# Fitting a minibinder to the strands and loops of a DUF1573 protein

Let's begin with a leucine. It sits on a strand of our target, a DUF1573 domain-containing protein from Cytophagales, and its greasy side chain stands out at a site rich in threonines, glutamines and lysines.

Here is the target: MMLFVVAAFAQQQKDAAVNGPQITFEETEFNFGDIKQGEKVEHIFAFKNTGTAPLVLSNVLTTCGCTASEWPKEPLAPGKTAQIKVTFNSAGKMGVQNKVVTIVSNAVNAQEQVKMVGNIVPNNAAGR

And here is our starting minibinder, with 74 residues and four helices: SNAIYRQFLESNMDKDDFANFAKQLAERGSPTARRLREEFKRNYPTLSEAEMRRRMEELMPEILRDMGLDPEAQ

Modelled complex:
Amino acid sequence: MMLFVVAAFAQQQKDAAVNGPQITFEETEFNFGDIKQGEKVEHIFAFKNTGTAPLVLSNVLTTCGCTASEWPKEPLAPGKTAQIKVTFNSAGKMGVQNKVVTIVSNAVNAQEQVKMVGNIVPNNAAGR
Amino acid sequence: SNAIYRQFLESNMDKDDFANFAKQLAERGSPTARRLREEFKRNYPTLSEAEMRRRMEELMPEILRDMGLDPEAQ
């Protein structure tokens, strides 16, 4: 009888761990490896509202060469998942890249950044 | 509080990156970032990457304060 109460209590404590919206990403860094200058890279950063209130994203701040798209504009209910698509265009860029993306939301936690890393090589290096 | 400053520090940025980042910060309501955006727009042909980085770094504490954030991340 007491064991059932303890198990139910533990379940409820997990559900009440965070007051307010919380954004949690499955991965916070994507390495696109070596790409030829002029190529585009797309990556999807999946996240979940791990909080107790609706999560609202207001903006996604990128360094230039990246475009963030397909992020939810409507409130995301607790426990639901969503995605941000980040596109990086390597035209006019060379060498090692470290592009940080900041997700601006009403979340209470600081898990608000993801990054794309990689290296851009000359297009003529791939020669035919 | 200092996530935006970290974003600036950790990203290797060229001239287009600085111009776009200033634009995005201006859109978040920083008057300082708005002035920086106009400075970059007007002087784009003659500014170097290093000059744009220096200017943004100089103004970042005020930009963060405009946005209600702590500049202590420096």
């Amino acid at each position: 009888m007491m064991l059932f109460v303890v198990a139910a209590f533990a379940q409820q404590q997990k559900d009440a761990a965070v007051n307010g919206p919380q954004i949690t990403f499955e991965e916070t860094e994507f390495n696109f490896g070596d790409i030829k200058q002029g190529e585009k890279v797309e990556h999807i950063f999946a996240f979940k509202n791990t909080g107790t209130a609706p999560l609202v994203l207001s903006n996604v701040l990128t360094t230039c060469g990246c475009t963030a798209s397909e992020w939810p504009k409507e409130p995301l209910a607790p426990g639901k998942t969503a995605q941000i698509k980040v596109t990086f265009n390597s035209a006019g860029k060379m060498g090692v890249q470290n592009k940080v993306v900041t997700i601006v939301s009403n979340a209470v936690n600081a898990q608000e950044q993801v990054k794309m890393v990689g290296n851009i090589v000359p297009n003529n290096a791939a020669g035919r | 509080s200092n996530a935006i400053y970290r974003q600036f520090l950790e990203s290797n940025m060229d001239k287009d990156d600085f111009a776009n980042f200033a634009k995005q910060l201006a859109e978040r309501g920083s008057p300082t970032a708005r002035r920086l955006r106009e400075e970059f727009k007007r002087n784009y042909p003659t500014l170097s990457e290093a000059e744009m980085r220096r200017r943004m770094e100089e103004l970042m504490p005020e930009i963060l304060r405009d946005m209600g954030l702590d500049p202590e991340a420096q």

Every structure and binding outcome we discuss is computed, and none comes from a measurement. Each design adds mutations to the best binder so far, which we call the parent.

## The first two helices against the strands

Our first design has valine in place of Ile4, histidine in place of Glu10 and leucine in place of Asp16. This is thought to leave the binder less able to bind. In the parent's first helix, Ile4 rests on target Leu61, while Glu10 forms a backbone hydrogen bond to target Asn98 and a salt bridge with Lys115. Asp16, in the second helix, has no regular partner. The variant cannot be placed reliably, so we cannot tell which change matters. We keep the parent.

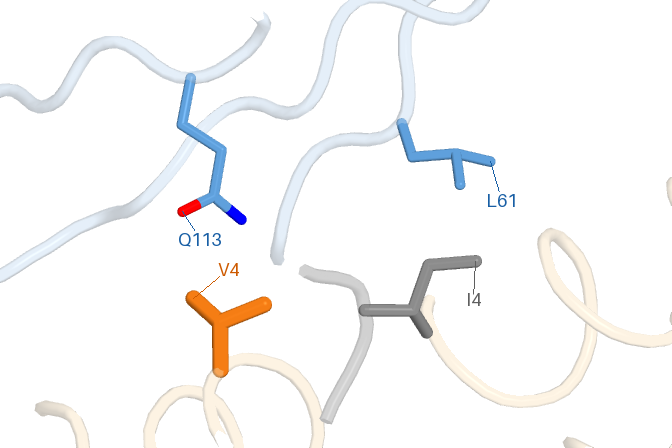
Valine (orange) in place of Ile4 (gray), overlaid on the parent's pose beside target Leu61 and Gln113 (blue). Dashes in these pictures mark polar contacts in a single prediction; the text counts only contacts that most of the models share.

Once methionine is introduced in place of Gln7, the predicted interaction strengthens. From the first helix, glutamine lies against target Val100 and hydrogen-bonds to Thr102 and the backbones of Leu61 and Val100. Methionine gives up those bonds and spreads across Leu61, Thr62, Thr63, Val100 and Thr102. Remember that threonine carries a methyl group, so this patch may be more hydrophobic than it looks. We carry Met7 forward.

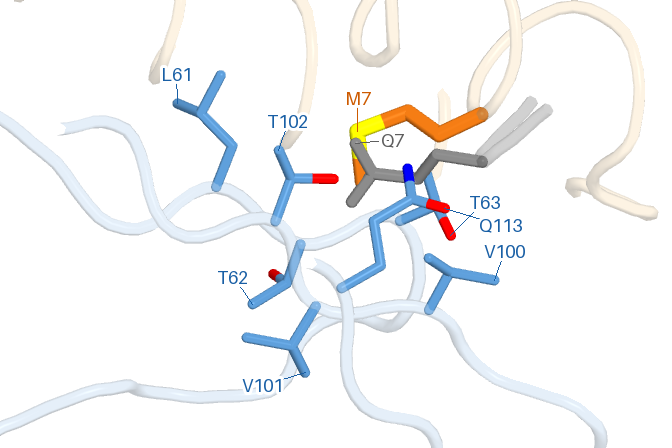
Methionine in place of Gln7, among target Leu61, Thr62, Thr63, Val100 and Thr102.

Now take methionine in place of Arg28, in the second helix. Next to the parent, this design is predicted to bind better. Arginine leans on target Asn59, and methionine does too while also reaching Leu61. An uncharged, flexible chain plausibly makes a better neighbour for that leucine. Met28 stays.

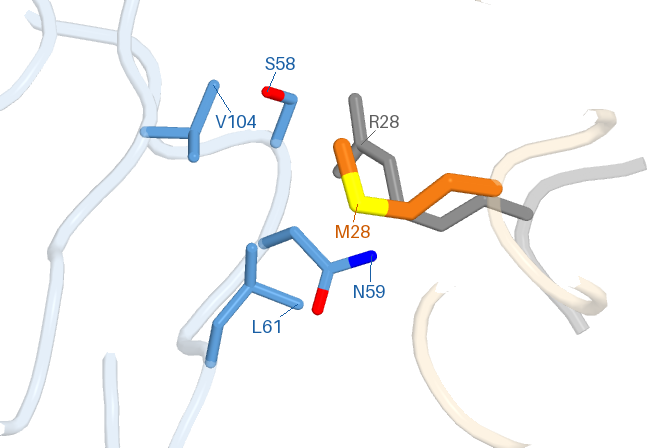
Methionine in place of Arg28, near target Asn59, Leu61 and Val104.

Serine in place of Ala3, glutamine in place of Met7 and alanine in place of Asn20 are together expected to make a poorer binder. Ser3 stays against target Gln111 and Gln113, and the backbone hydrogen bond to Gln111 passes to binder Ile4. Ala20 loses a faint contact with target Cys64 and Gly65. Gln7 trades methionine's broad packing for the earlier hydrogen bonds, making it our likeliest suspect. The parent stands.

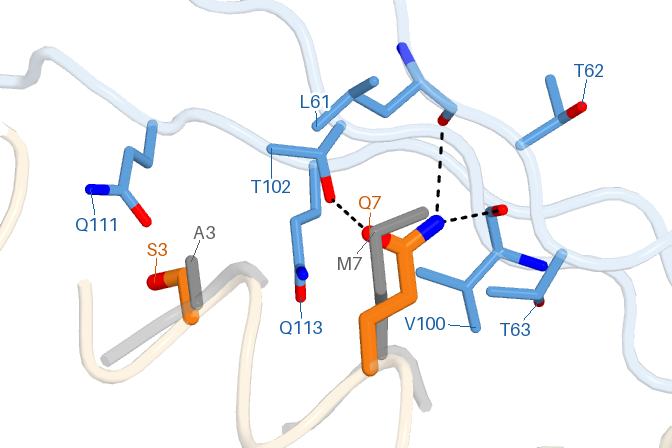
Glutamine in place of Met7 and serine in place of Ala3, with target Leu61, Val100, Gln111 and Gln113.

With aspartate in place of Ile4, tyrosine in place of Glu10 and glycine in place of Asn12, the modelled interaction weakens sharply. In the parent, Ile4 meets target Leu61 and Gln111, Asn12 makes a backbone hydrogen bond to target Lys99, and Glu10 now has no lasting contact. No trustworthy pose emerges for the variant. A charge beside the leucine could be costly, as could a floppier loop, and we keep none of these mutations.

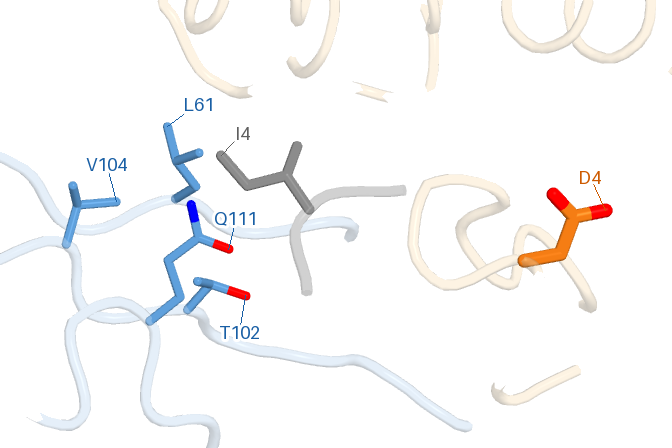
Aspartate in place of Ile4, overlaid on the parent's pose near target Leu61, Thr102, Val104 and Gln111.

## Facing the target's loops

Next come glutamate in place of both Asp16 and Asp17, and lysine in place of Gln24, all in the second helix. Computed binding is far worse than the parent's. Glu16 merely grazes target Cys64. Glu17 keeps the salt bridges to target Lys93 and Lys99, but loses aspartate's contact with Thr63 and its hydrogen bond to the Gly65 backbone. Lys24 gives up both target Leu61 and a bond to the Thr62 backbone. Preserving salt bridges is apparently not enough, and the parent stays.

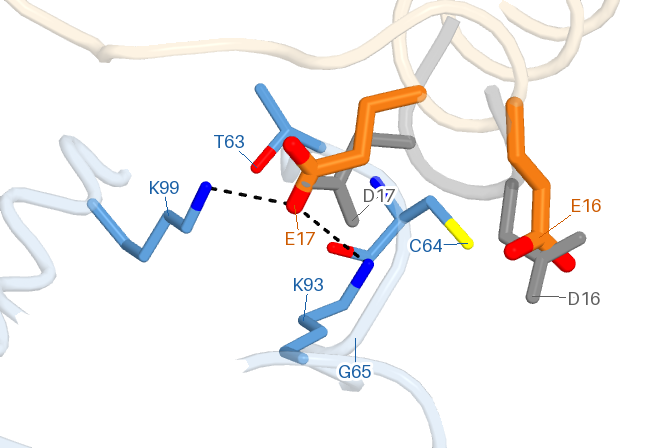
Glutamate in place of Asp16 and Asp17, with target Thr63, Cys64, Gly65, Lys93 and Lys99.

Glutamine in place of Asn12, with histidine in place of both Met13 and Phe21, is thought to leave the binder much less able to bind. The parent's Asn12 bonds to target Lys99. Its loop neighbour Met13 covers target Thr63, and Phe21, in the second helix, touches both Thr62 and Thr63. The more polar histidines may suit those threonines poorly, though without a dependable pose that is a guess. We set this design aside.

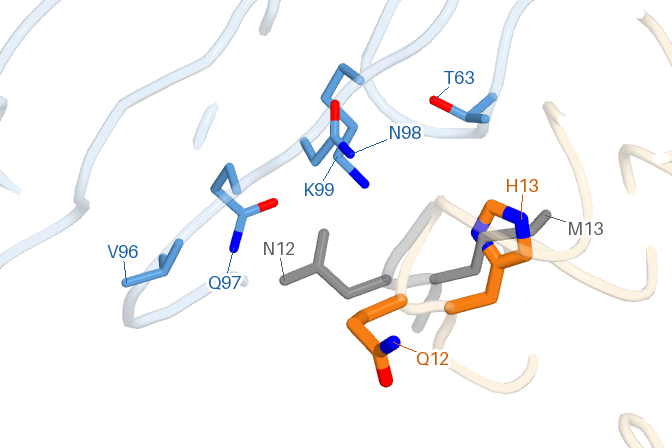
Glutamine in place of Asn12 and histidine in place of Met13, near target Thr63, Val96, Asn98 and Lys99.

## Behind the binding face

Once we put leucine in place of Phe40, alanine in place of Glu58 and glutamine in place of Glu62, the predicted interaction strengthens. These positions in the third and fourth helices have no steady hold on the target, before or after. Elsewhere, Ile4 gains a backbone hydrogen bond to target Gln111, Met28 reaches target Val104, and Asp17 loses its salt bridge to target Lys99. The effect may be indirect, and all three mutations go forward together.

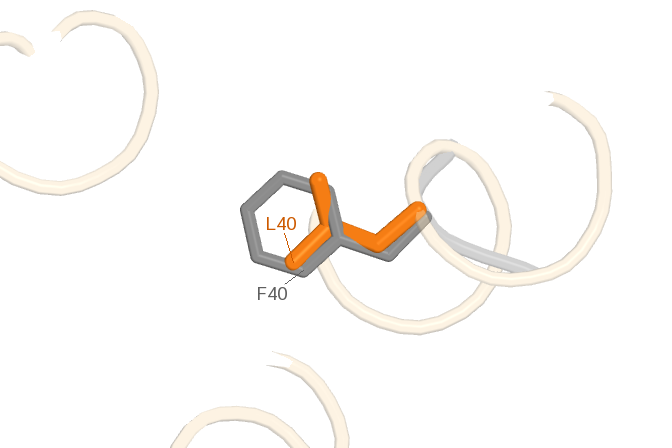
Leucine in place of Phe40, with the two binders overlaid.

With aspartate in place of Pro45, in the third helix, the design is predicted to bind about as well as the parent. Neither residue engages the target. A few contacts shift elsewhere with no clear net effect, so we stay with the parent.

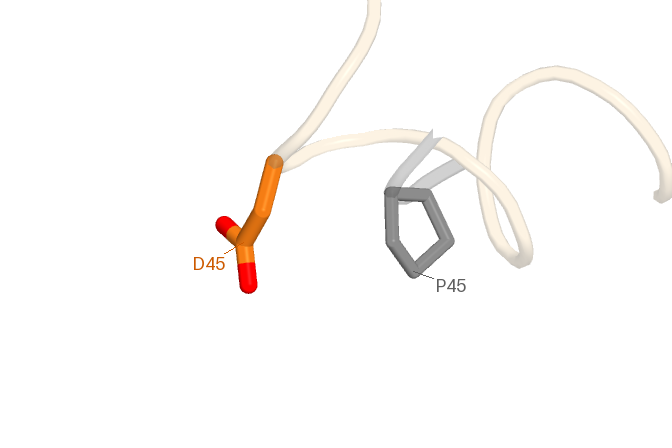
Aspartate in place of Pro45, with no target residue nearby.

Now combine aspartate in place of Pro45 with leucine in place of both Phe8 and Phe18, in the first and second helices. This is expected to leave the binder better able to bind. None of the three holds a target contact, and binder Phe21 actually loses its packing against target Thr62 and Thr63, so the contacts don't explain the gain. Perhaps the leucines help the helices settle together. This becomes the parent.

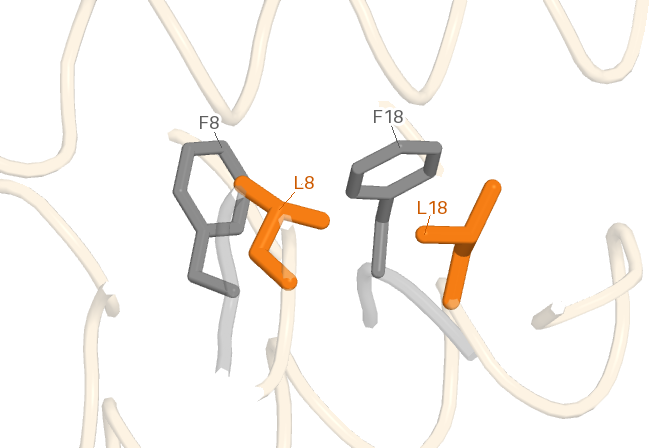
Leucine in place of Phe8 and Phe18, with no target residue nearby.

## Around target Leu61 and Thr62

When alanine alone goes in place of Ile4, the computed interaction weakens greatly. Isoleucine presses against target Leu61 and Gln111, whereas alanine's lone methyl group scarcely reaches the leucine. This position seems to need hydrophobic bulk, and we keep Ile4.

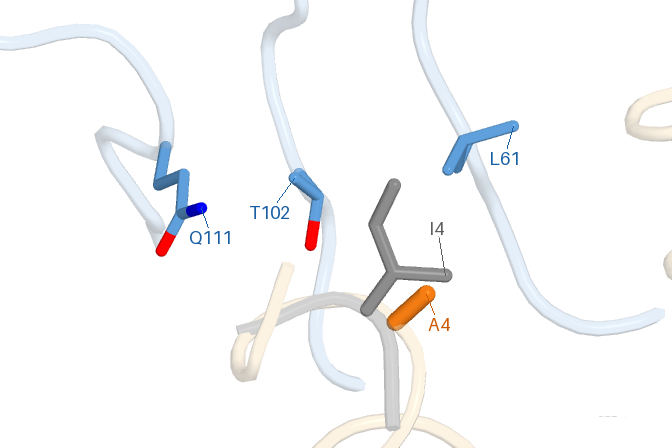
Alanine in place of Ile4, beside target Leu61, Thr102 and Gln111.

Consider histidine in place of Glu10, aspartate in place of Asn20 and arginine in place of Phe21. Next to the parent, this design is predicted to bind far worse. In the parent, Glu10 makes a backbone hydrogen bond to target Asn98, while Asn20 and Phe21 both brush target Thr62. The variant's placement is uncertain. New charges so near the target may be hard to accommodate, or losing phenylalanine may disturb the fold. We keep the parent.

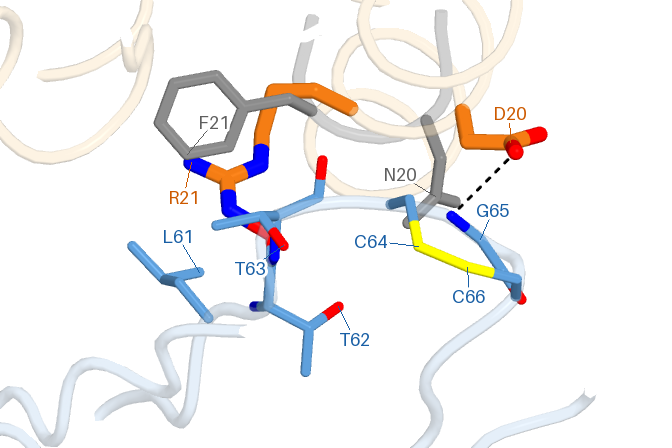
Aspartate in place of Asn20 and arginine in place of Phe21, along target Leu61 through Cys66.

Aspartate in place of Glu27 is thought to leave the binder about as able to bind as before. This second-helix position keeps its charge, and neither side chain has a steady target partner, so there is presumably little to change. Glu27 remains.

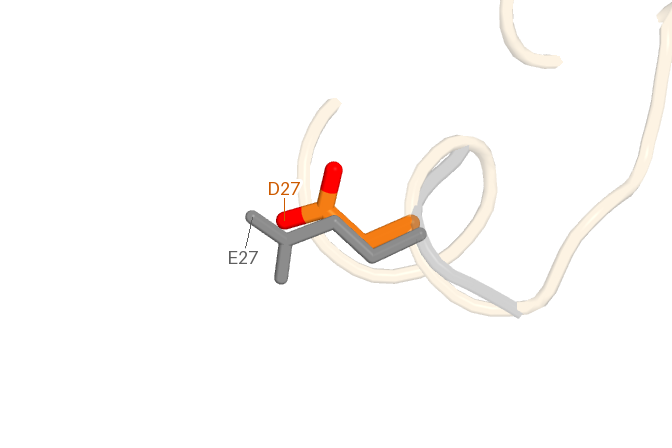
Aspartate in place of Glu27, with no target residue nearby.

Once serine is introduced in place of Asn20, the modelled interaction strengthens. Asparagine skims target Thr62 and Gly65, and serine skims only Gly65. A smaller polar side chain may sit more comfortably by this loop, although no new contact accounts for the gain. We adopt Ser20.

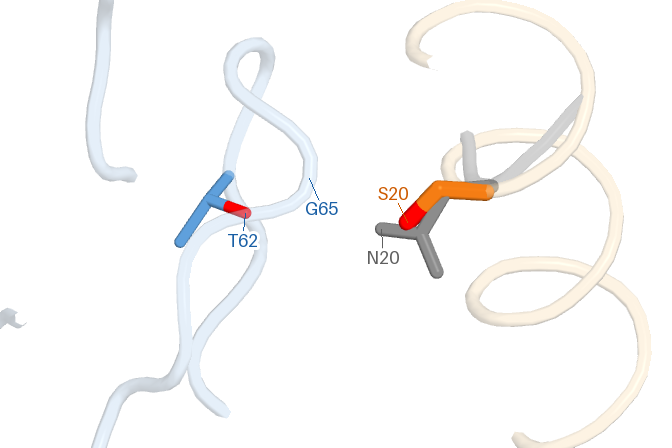
Serine in place of Asn20, near target Thr62 and Gly65.

Put alanine in place of Gln24, and predicted binding falls far below the parent's. Glutamine does two jobs, lying against target Leu61 while hydrogen-bonding to the Thr62 backbone. Alanine hardly reaches the leucine and has no amide to offer, which probably explains the drop. Binder Asn12 also loses its bond to target Lys99. Gln24 stays.

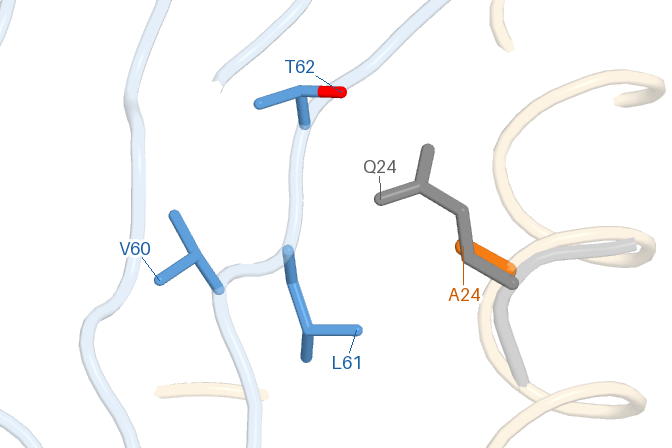
Alanine in place of Gln24, beside target Val60, Leu61 and Thr62.

## The first helix and its adjoining loop

Glutamine in place of Met7, phenylalanine in place of Leu8 and proline in place of Ala19 are expected to make a much poorer binder. Gln7 again swaps broad packing for hydrogen bonds. Positions 8 and 19 stay out of steady contact, but proline could distort the second helix. In the binder's loop, Ser11 and Asn12 lose bonds to target Asn98 and Lys99, respectively. We cannot divide the blame, and we retain the parent.

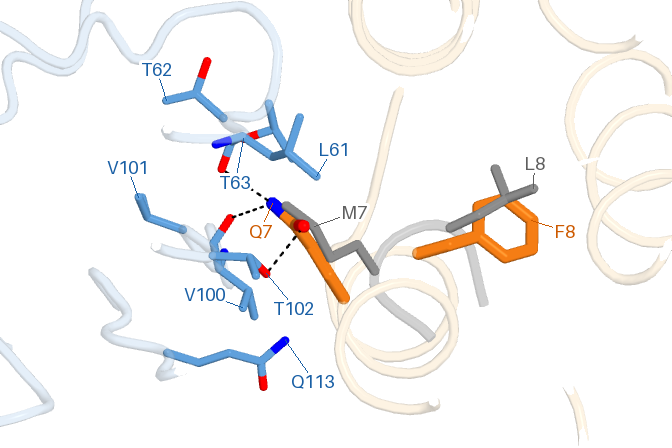
Glutamine in place of Met7 and phenylalanine in place of Leu8, with target Leu61, Thr63, Val100 and Thr102.

With proline in place of Ser11, the predicted interaction weakens dramatically. From the loop, serine nestles against target Thr63, hydrogen-bonding to it and to the Asn98 backbone. Proline has no hydroxyl and keeps none of this. Its rigid ring may also reshape the loop, since Asn12 loses a bond to target Asn98 and Asp17 slips off target Thr63. We keep Ser11.

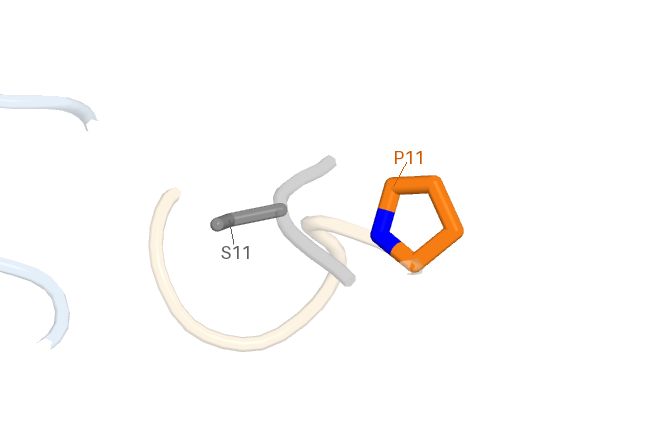
Proline in place of Ser11, with the two binders overlaid.

## The interface as a whole

Our best design is the one that introduces Ser20, and it is predicted to bind far better than the start, with a confidently modelled interface. It also inherits Met7, Leu8, Leu18, Met28, Leu40, Asp45, Ala58 and Gln62.

Here is its sequence: SNAIYRMLLESNMDKDDLASFAKQLAEMGSPTARRLREELKRNYDTLSEAEMRRRMEALMPQILRDMGLDPEAQ

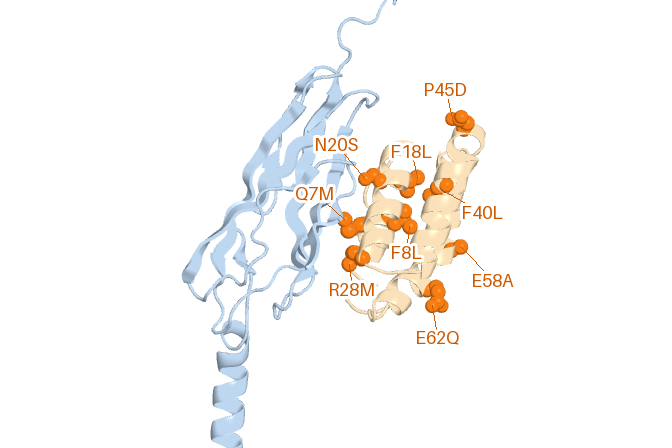
The final complex, with the target pale blue, the binder pale orange and side chains that differ from the start as orange spheres.

So what does this target want? The predictions favor surrounding its Leu61 with a bulky hydrophobic residue at binder position 4, methionines at 7 and 28, and a glutamine at 24 that also bonds to the target's backbone. In the binder's loop, they favor serine at 11, with Asn12 supplying further hydrogen bonds and Met13 covering target Thr63. The best model also pairs binder Asp14 with target Lys93, and binder Asp17 with Lys93 and Lys99, though neither acid is tested alone. Serine is preferred to asparagine at 20, and grouped changes behind the binding face can help.

The predictions argue against trimming position 4 or 24 to alanine, returning glutamine to 7, or putting proline at 11. More tentatively, because those mutations come in groups, they discourage a charge at 4 and polar or charged replacements for the binder's Met13 and Phe21.